Engineer: A tyrosine stands out on a helical face of the rubrerythrin diiron-binding domain-containing protein from Bacillota. That protein is our target, and the binder is an antibody Fv.

The target sequence is: MGMGQGMSSSDNHLLNDVSKAIIGEVHAYNFYQKLAELATNAQDRQVILKIQQDEAKHYHWFTMILRRMGGQQPQIPAGELPKEFKEGVKTAIRNELEAAAFYQDIASRATTHHTQMHFMHASHDEQRHASWFQYMLMNV

The starting Fv is: VH: QVQLVQSGAEVKKPGASVKVSCKASGYSFTTHIIHWVRQAPGQGLEWMGRIDPLDDDKKYAPRLQDRVTMTRDTSTSTVYMELSSLRSEDTAVYYCARLAPREKDYWGQGTTVTVSS VL: DVVMTQSPLSLPVTLGQPASISCKSSQSLLDKDDINRLNWFQQRPGQSPRRLIYWASERDSGVPDRFSGSGSGTDFTLKISRVEAEDVGVYYCMQDLQDPDTFGQGTRLEIK

Predicted starting complex, target first:
Amino acid sequence: MGMGQGMSSSDNHLLNDVSKAIIGEVHAYNFYQKLAELATNAQDRQVILKIQQDEAKHYHWFTMILRRMGGQQPQIPAGELPKEFKEGVKTAIRNELEAAAFYQDIASRATTHHTQMHFMHASHDEQRHASWFQYMLMNV
Amino acid sequence: QVQLVQSGAEVKKPGASVKVSCKASGYSFTTHIIHWVRQAPGQGLEWMGRIDPLDDDKKYAPRLQDRVTMTRDTSTSTVYMELSSLRSEDTAVYYCARLAPREKDYWGQGTTVTVSS
Amino acid sequence: DVVMTQSPLSLPVTLGQPASISCKSSQSLLDKDDINRLNWFQQRPGQSPRRLIYWASERDSGVPDRFSGSGSGTDFTLKISRVEAEDVGVYYCMQDLQDPDTFGQGTRLEIK
């Protein structure tokens, strides 16, 4: 039993969204591991691996936030992996842009400064990642 | 599977050098940093340094930086650690390791280096 | 260099009982991204080391959930909720915030 018996509807919604963010970060990490293996040049591979490290950082932040909120670590279902580099980069762009918006929304509903700052930081990271992937797509 | 396989045991005299190899397999060699850690008989672990096989970037422990050289050969997926001007206190088991957040760690089997007169 | 101090250095434990190991650093291990750069390793007799915990509290894959890490800044703890025979060995904390990476002295866990 975490803290907060009788949590409000809005508290449950936020906690559920933090859990979804954690799942998304695990999926992104695994996706980028495979994408880096598919990359055909060292420069793209290095960028993808650096982006992947940001996902590990986001996962850590979000799991600490979830624990502080009294939530349980979510079960992580299998996510999709890229089969081909160019299509994988297109998928990454969409996923990063969607995550940026989602994290910004979570930040706007955050009840503590700590949660707000980390989700805003993560949102900015995801936007920067999308830009890097767009740059890669221009050169594929 | 990911595997790090080290070269065999060495017996050296004081003042000599030793070069230990660590061959990586089961993953893309340049994607992960390799660390070197040693352990003298009955003692704890001592970090020696790390090498990034992608760009050959290196960091050495200050205590060893005058005597240690780490290199890599991307064509054989192998990293090397060379320690010069050996002393008896360099007698140890030498490990290479792949360590990264959120990924399983992998260690070589260890290479025993004995320095004796 | 960041000095890592473990206690106790020897830890006899009865099977099935909890164990706790302390690690203190000479300076904060919290990095600019709010991550504690503290790792825990296990070394069973005659084996290479194995990482259990990274970033103070993140358990590596394949590490049993009876192992947990906690702490922040300069004070960290590794806990084993129920010690099993396979847990015999030496446990090391290690920081990777500042070069050189440095280990604690080790804690020898034994079944009494």

How do they meet?

Analyst: Every structure and binding effect here is a judgement from a prediction model, and none is measured. With each chain numbered sequentially, the heavy chain covers that tyrosine, target Tyr29, and reaches target Gln46 and Leu49. The light chain gathers around target Lys57 and His60.

Engineer: With that as the baseline, what does light-chain I35V in CDR-L1 do?

Analyst: It is predicted to diminish binding sharply. Light-chain Ile35 rests against target Lys57 and His60, whereas the valine candidate cannot be placed reliably. Valine is one carbon smaller, so the fit may depend on isoleucine's full reach.

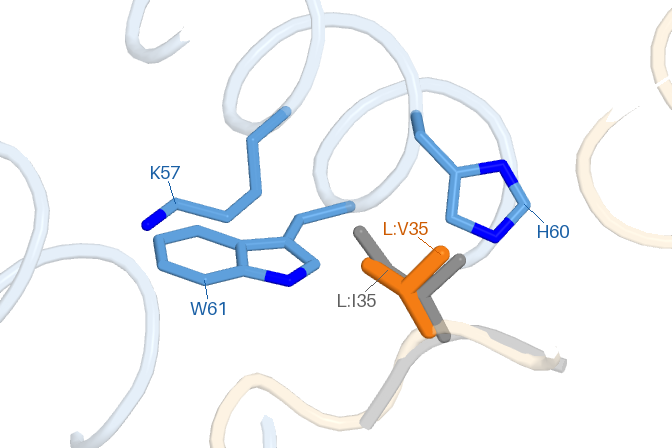
Light-chain I35V is shown with the old side chain gray, the new one orange, and target Lys57, His60 and Trp61 blue. Here and below, any dashes link polar atoms that lie close in one sampled model; the text follows the consensus of the predictions, so the two can differ.

Engineer: What about heavy-chain L54I in CDR-H2?

Analyst: That is predicted to be damaging. The leucine lies against target Gln46, and isoleucine leaves the binding geometry uncertain. Their volumes match, so branching nearer the backbone may be the difficulty.

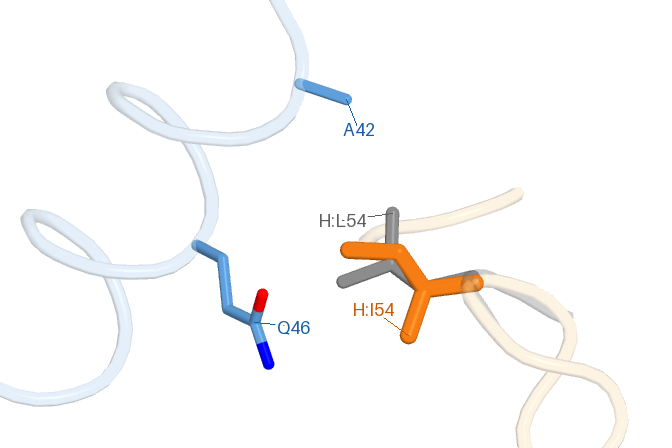
Heavy-chain L54I is overlaid on the earlier pose beside target Ala42 and Gln46.

Engineer: And heavy-chain S28K/E103Q, in CDR-H1 and CDR-H3?

Analyst: The pair is predicted to boost binding and becomes the baseline. Heavy-chain Gln103 keeps glutamate's hydrogen bond to target Tyr29 and adds one to target Gln33, plausibly because an amide can donate as well as accept. The backbone of heavy-chain Pro101 also gains a bond to that tyrosine. Where serine grazed target Arg45, heavy-chain Lys28 reaches target Glu37 but puts positive charge near the arginine. Neither substitution can take the credit alone.

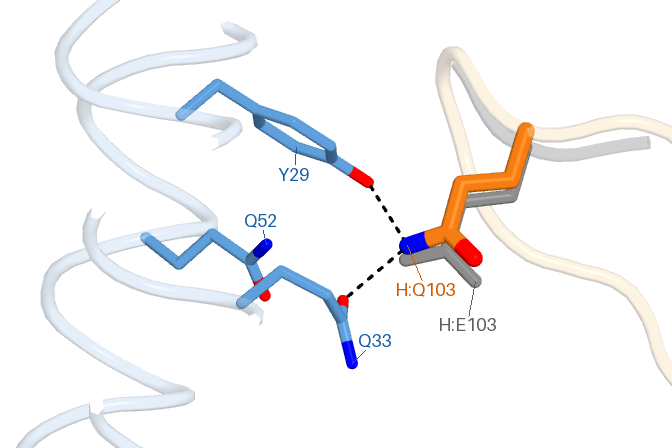
Heavy-chain E103Q appears with target Tyr29, Gln33 and Gln52.

Engineer: How does light-chain S57I in CDR-L2 fare?

Analyst: It is predicted to be highly advantageous and joins the baseline. Serine only skims target His60 and Met64, while isoleucine settles against both, and heavy-chain Pro101 gains contact with target Ala56. A larger, branched side chain seems to suit this stretch of helix.

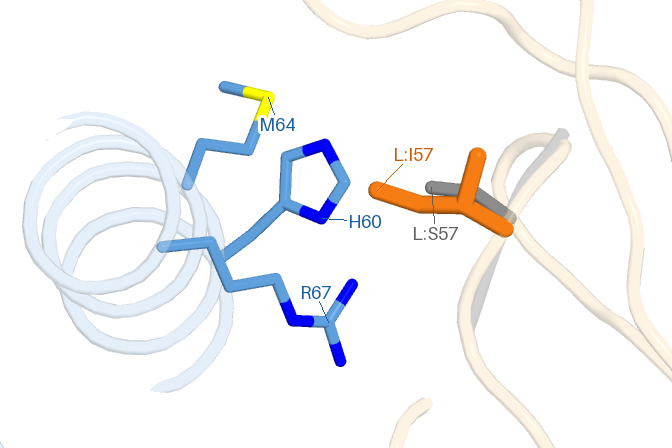
Light-chain S57I is drawn beside target His60, Met64 and Arg67.

Engineer: What happens with heavy-chain L54Y/P101Q, in CDR-H2 and CDR-H3?

Analyst: This candidate is predicted to diminish binding. Tyrosine retains leucine's current contacts with target Ala42 and Gln46 but misses target Arg45. Glutamine preserves proline's backbone bond to target Tyr29 but leaves target Ala56. Heavy-chain Asp55 also loses a hydrogen bond to target Gln46. Either substitution could be responsible.

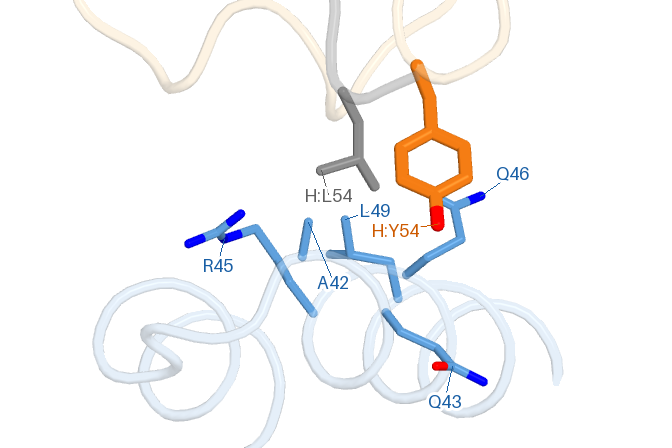
Heavy-chain L54Y is shown among target Ala42, Gln43, Arg45, Gln46 and Leu49.

Engineer: And light-chain D33E in CDR-L1?

Analyst: It is predicted to be severely damaging. Both acids form a salt bridge with target Lys57 and a backbone hydrogen bond with target Trp61. Glutamate, however, trades packing against that tryptophan for target His121, and heavy-chain Pro101 loses target Ala56. The charge is unchanged, which suggests that length matters.

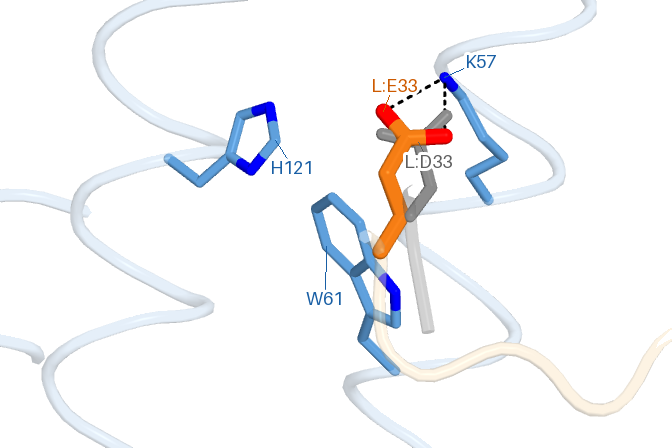
Light-chain D33E appears beside target Lys57, Trp61 and His121.

Engineer: What about light-chain D33W at the same position?

Analyst: That is predicted to diminish binding greatly, and no dependable arrangement emerges. Tryptophan cannot replace aspartate's salt bridge to target Lys57, and its bulk may crowd the site.

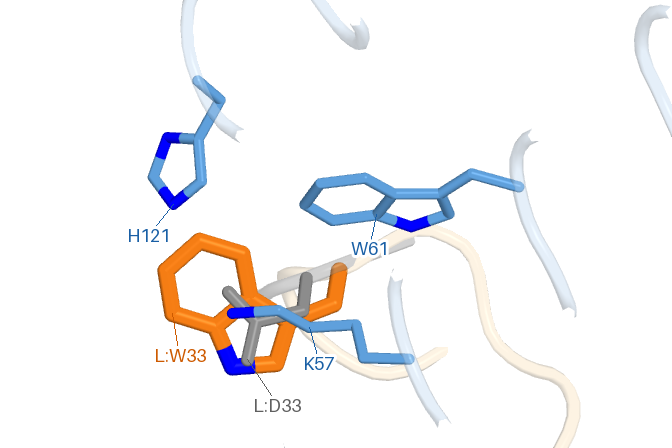
Light-chain D33W is drawn with target Lys57, Trp61 and His121.

Engineer: What does heavy-chain K28H do?

Analyst: It is predicted to be tolerated, with no clear gain, so lysine stays. Histidine lies against target Arg45 and probably eases the repulsion. Meanwhile, heavy-chain Leu54 loses target Ala42, and heavy-chain Asp55 and Pro101 lose their hydrogen bonds to the target. These effects may cancel.

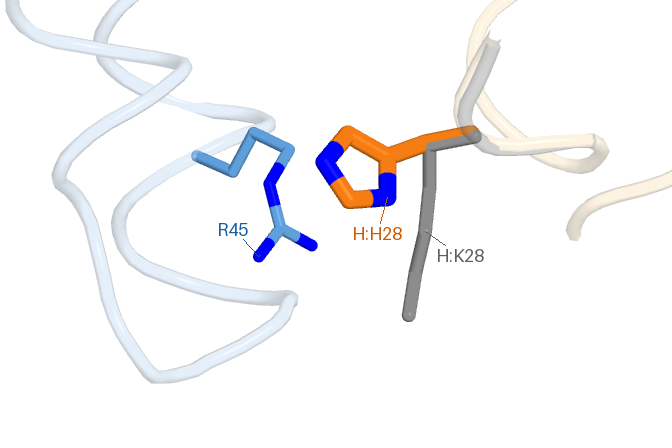
Heavy-chain K28H is shown near target Arg45, with the old binder overlaid on the new pose.

Engineer: And heavy-chain Q103H?

Analyst: That substitution is predicted to be very damaging. Histidine still bonds to target Tyr29 but drops glutamine's bond to target Gln33, and heavy-chain Pro101 parts from target Ala56. A rigid ring may be unable to serve both partners as the flexible amide does.

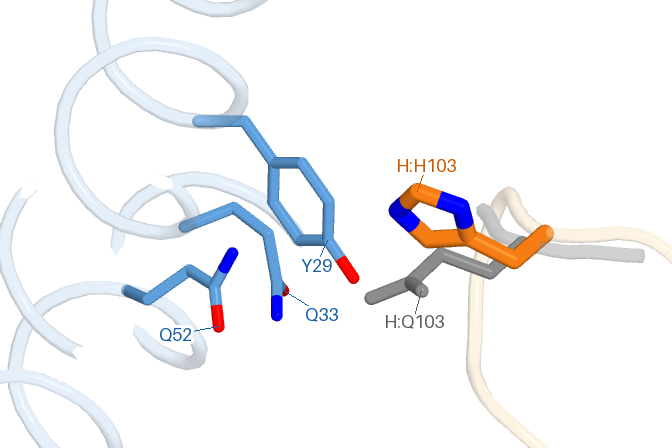
Heavy-chain Q103H appears with target Tyr29, Gln33 and Gln52.

Engineer: How does heavy-chain R102L, next door in CDR-H3, compare?

Analyst: It is predicted to boost binding substantially and enters the baseline. Leucine touches target Tyr29, Ala56 and Tyr59 just as arginine does, but this largely nonpolar patch probably prefers an uncharged occupant. Heavy-chain Thr31 gains a hydrogen bond to target Gln33, and light-chain Glu58 meets target Tyr59. In exchange, heavy-chain Gln103 loses its bond to target Tyr29, and light-chain Ile57 leaves target Met64.

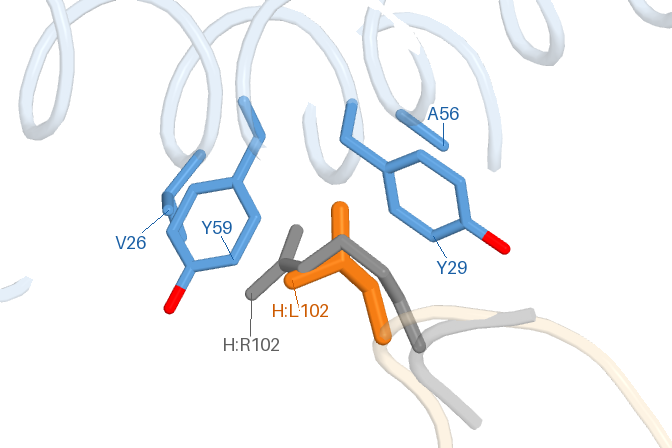
Heavy-chain R102L is drawn among target Val26, Tyr29, Ala56 and Tyr59.

Engineer: What about heavy-chain P101I?

Analyst: It is predicted to diminish binding, although the contacts do not show why. Isoleucine keeps the backbone bond to target Tyr29 and the contact with target Ala56, and heavy-chain Gln103 even regains its bond to the tyrosine. Proline's rigidity may help shape the loop.

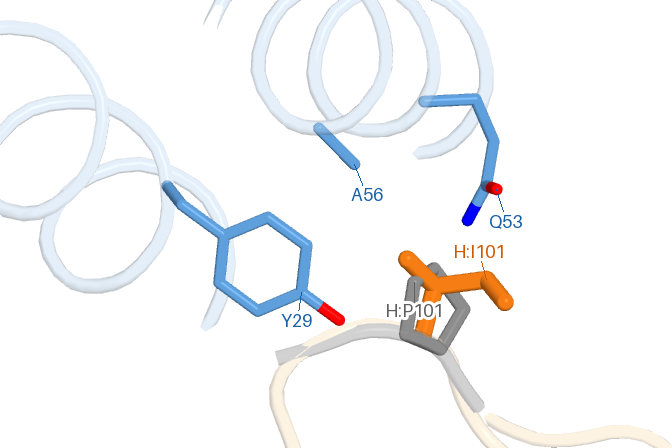
Heavy-chain P101I is shown beside target Tyr29, Gln53 and Ala56.

Engineer: And light-chain E58D in CDR-L2?

Analyst: The shorter acid is predicted to be tolerated, though the baseline keeps glutamate. Aspartate holds the hydrogen bond to target His60 while giving up packing against it and target Tyr59, so that packing appears dispensable.

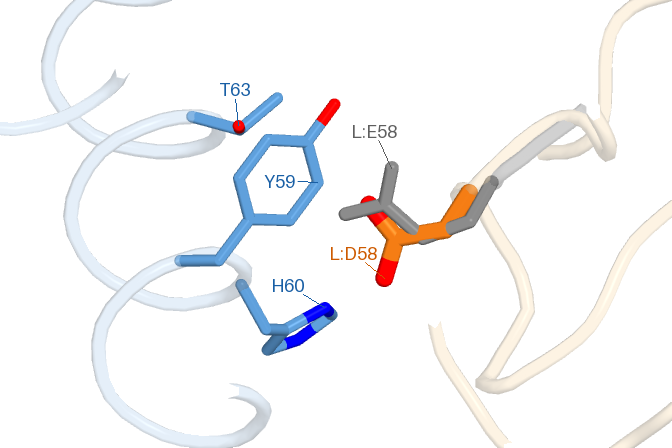
Light-chain E58D appears with target Tyr59, His60 and Thr63.

Engineer: What does light-chain I57T do?

Analyst: It is predicted to leave binding about the same, and isoleucine stays. In this baseline isoleucine leans on target His60 and Arg67, which threonine hardly reaches. Packing alone therefore cannot readily explain the earlier gain over serine. Both residues branch near the backbone, which may count, or the position may matter less since heavy-chain R102L.

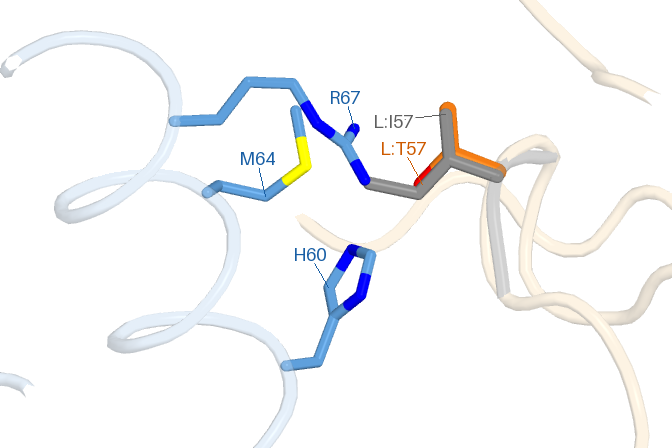
Light-chain I57T is drawn near target His60, Met64 and Arg67.

Engineer: How about light-chain I35Y/W55M, spanning CDR-L1 and CDR-L2?

Analyst: Together they are predicted to be highly damaging. Both original residues cover target Lys57 and His60, and the tryptophan also meets target Ala56. The candidate has no trustworthy placement. Enlarging one side chain while shrinking the other may spoil a shared surface, but their effects cannot be separated.

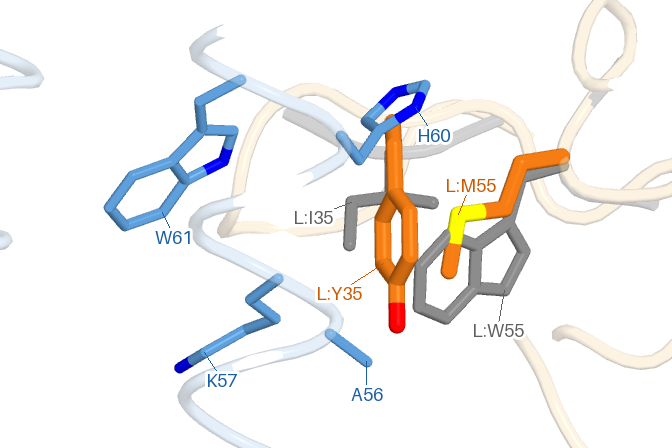
Light-chain I35Y/W55M is shown with target Ala56, Lys57, His60 and Trp61.

Engineer: And light-chain D34E in CDR-L1?

Analyst: It is predicted to be tolerated, without displacing the baseline. Aspartate touches and hydrogen-bonds to target His118, whereas glutamate bonds to target His114. Having two histidines nearby seems to accommodate either length.

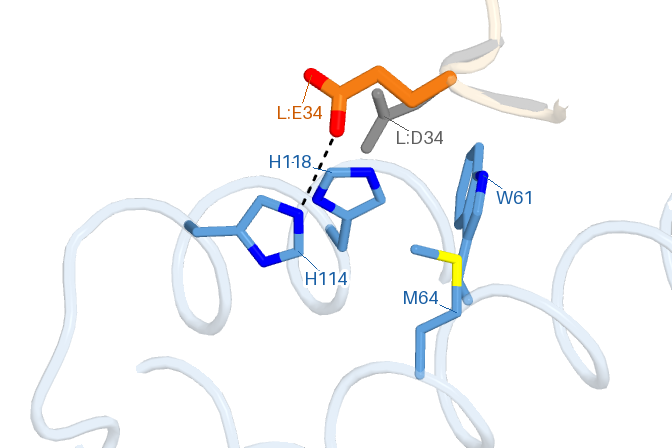
Light-chain D34E appears beside target Trp61, Met64, His114 and His118.

Engineer: What comes of L102A/I57D, a heavy-chain and a light-chain substitution respectively?

Analyst: The combination is predicted to diminish binding markedly. Alanine stays on target Tyr29 and adds a backbone bond there, but lacks leucine's reach to target Ala56 and Tyr59. Aspartate exchanges isoleucine's packing for a salt bridge with target Arg67. Heavy-chain Lys28, Thr31 and Leu54 also lose contacts. Reduced nonpolar coverage is a plausible cause, though neither substitution is isolated.

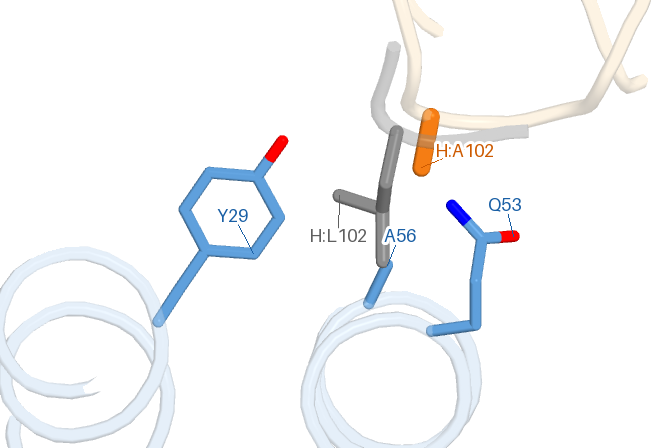
Heavy-chain L102A is drawn with target Tyr29, Gln53 and Ala56, with the old binder overlaid on the new pose.

Engineer: And light-chain D33F/D34L?

Analyst: That pair is predicted to be severely damaging, and its geometry is too uncertain to read. Hydrophobic side chains cannot supply the aspartates' salt bridge to target Lys57 or hydrogen bond to target His118, which may explain the decline.

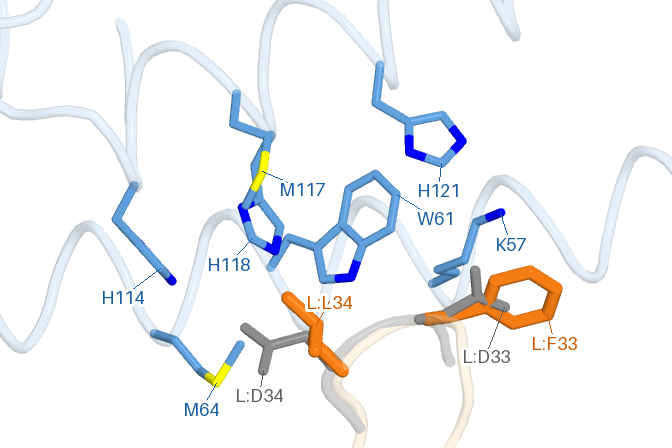
Light-chain D33F/D34L is overlaid on the earlier pose near target Lys57, Trp61, His114, His118 and His121.

Engineer: Which design comes out best overall?

Analyst: The one carrying heavy-chain S28K/R102L/E103Q and light-chain S57I. This set is predicted to boost binding greatly over the start, and the interface is modelled with confidence.

Its sequence is: VH: QVQLVQSGAEVKKPGASVKVSCKASGYKFTTHIIHWVRQAPGQGLEWMGRIDPLDDDKKYAPRLQDRVTMTRDTSTSTVYMELSSLRSEDTAVYYCARLAPLQKDYWGQGTTVTVSS VL: DVVMTQSPLSLPVTLGQPASISCKSSQSLLDKDDINRLNWFQQRPGQSPRRLIYWAIERDSGVPDRFSGSGSGTDFTLKISRVEAEDVGVYYCMQDLQDPDTFGQGTRLEIK

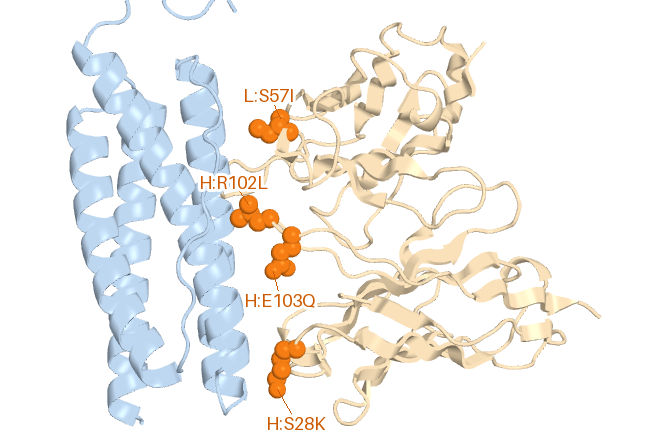
The final complex shows the target in pale blue and the binder in pale orange, with side chains that differ from the start as orange spheres.

Engineer: So what does this target want from a binder?

Analyst: The predictions favor a sizeable nonpolar side chain, heavy-chain Leu102, over target Tyr29, Ala56 and Tyr59. Beside it they prefer rigid heavy-chain Pro101 and the amide of heavy-chain Gln103, which reaches target Gln33. Heavy-chain Leu54 suits the patch around target Gln46.

At target Lys57 and Trp61, they favor the short acid of light-chain Asp33. Light-chain Ile35 and Trp55 give nonpolar cover to target Lys57 and His60, although the tryptophan's own contribution is not isolated. Light-chain position 57 does well with isoleucine or threonine. There is also latitude for either acid at light-chain positions 34 and 58, and for lysine or histidine at heavy-chain position 28.

The predictions argue against lengthening light-chain Asp33 or making it aromatic, trimming light-chain Ile35, moving the branch of heavy-chain Leu54, or replacing heavy-chain Gln103 with histidine. On this surface, even a substitution that preserves charge or volume can cost predicted binding.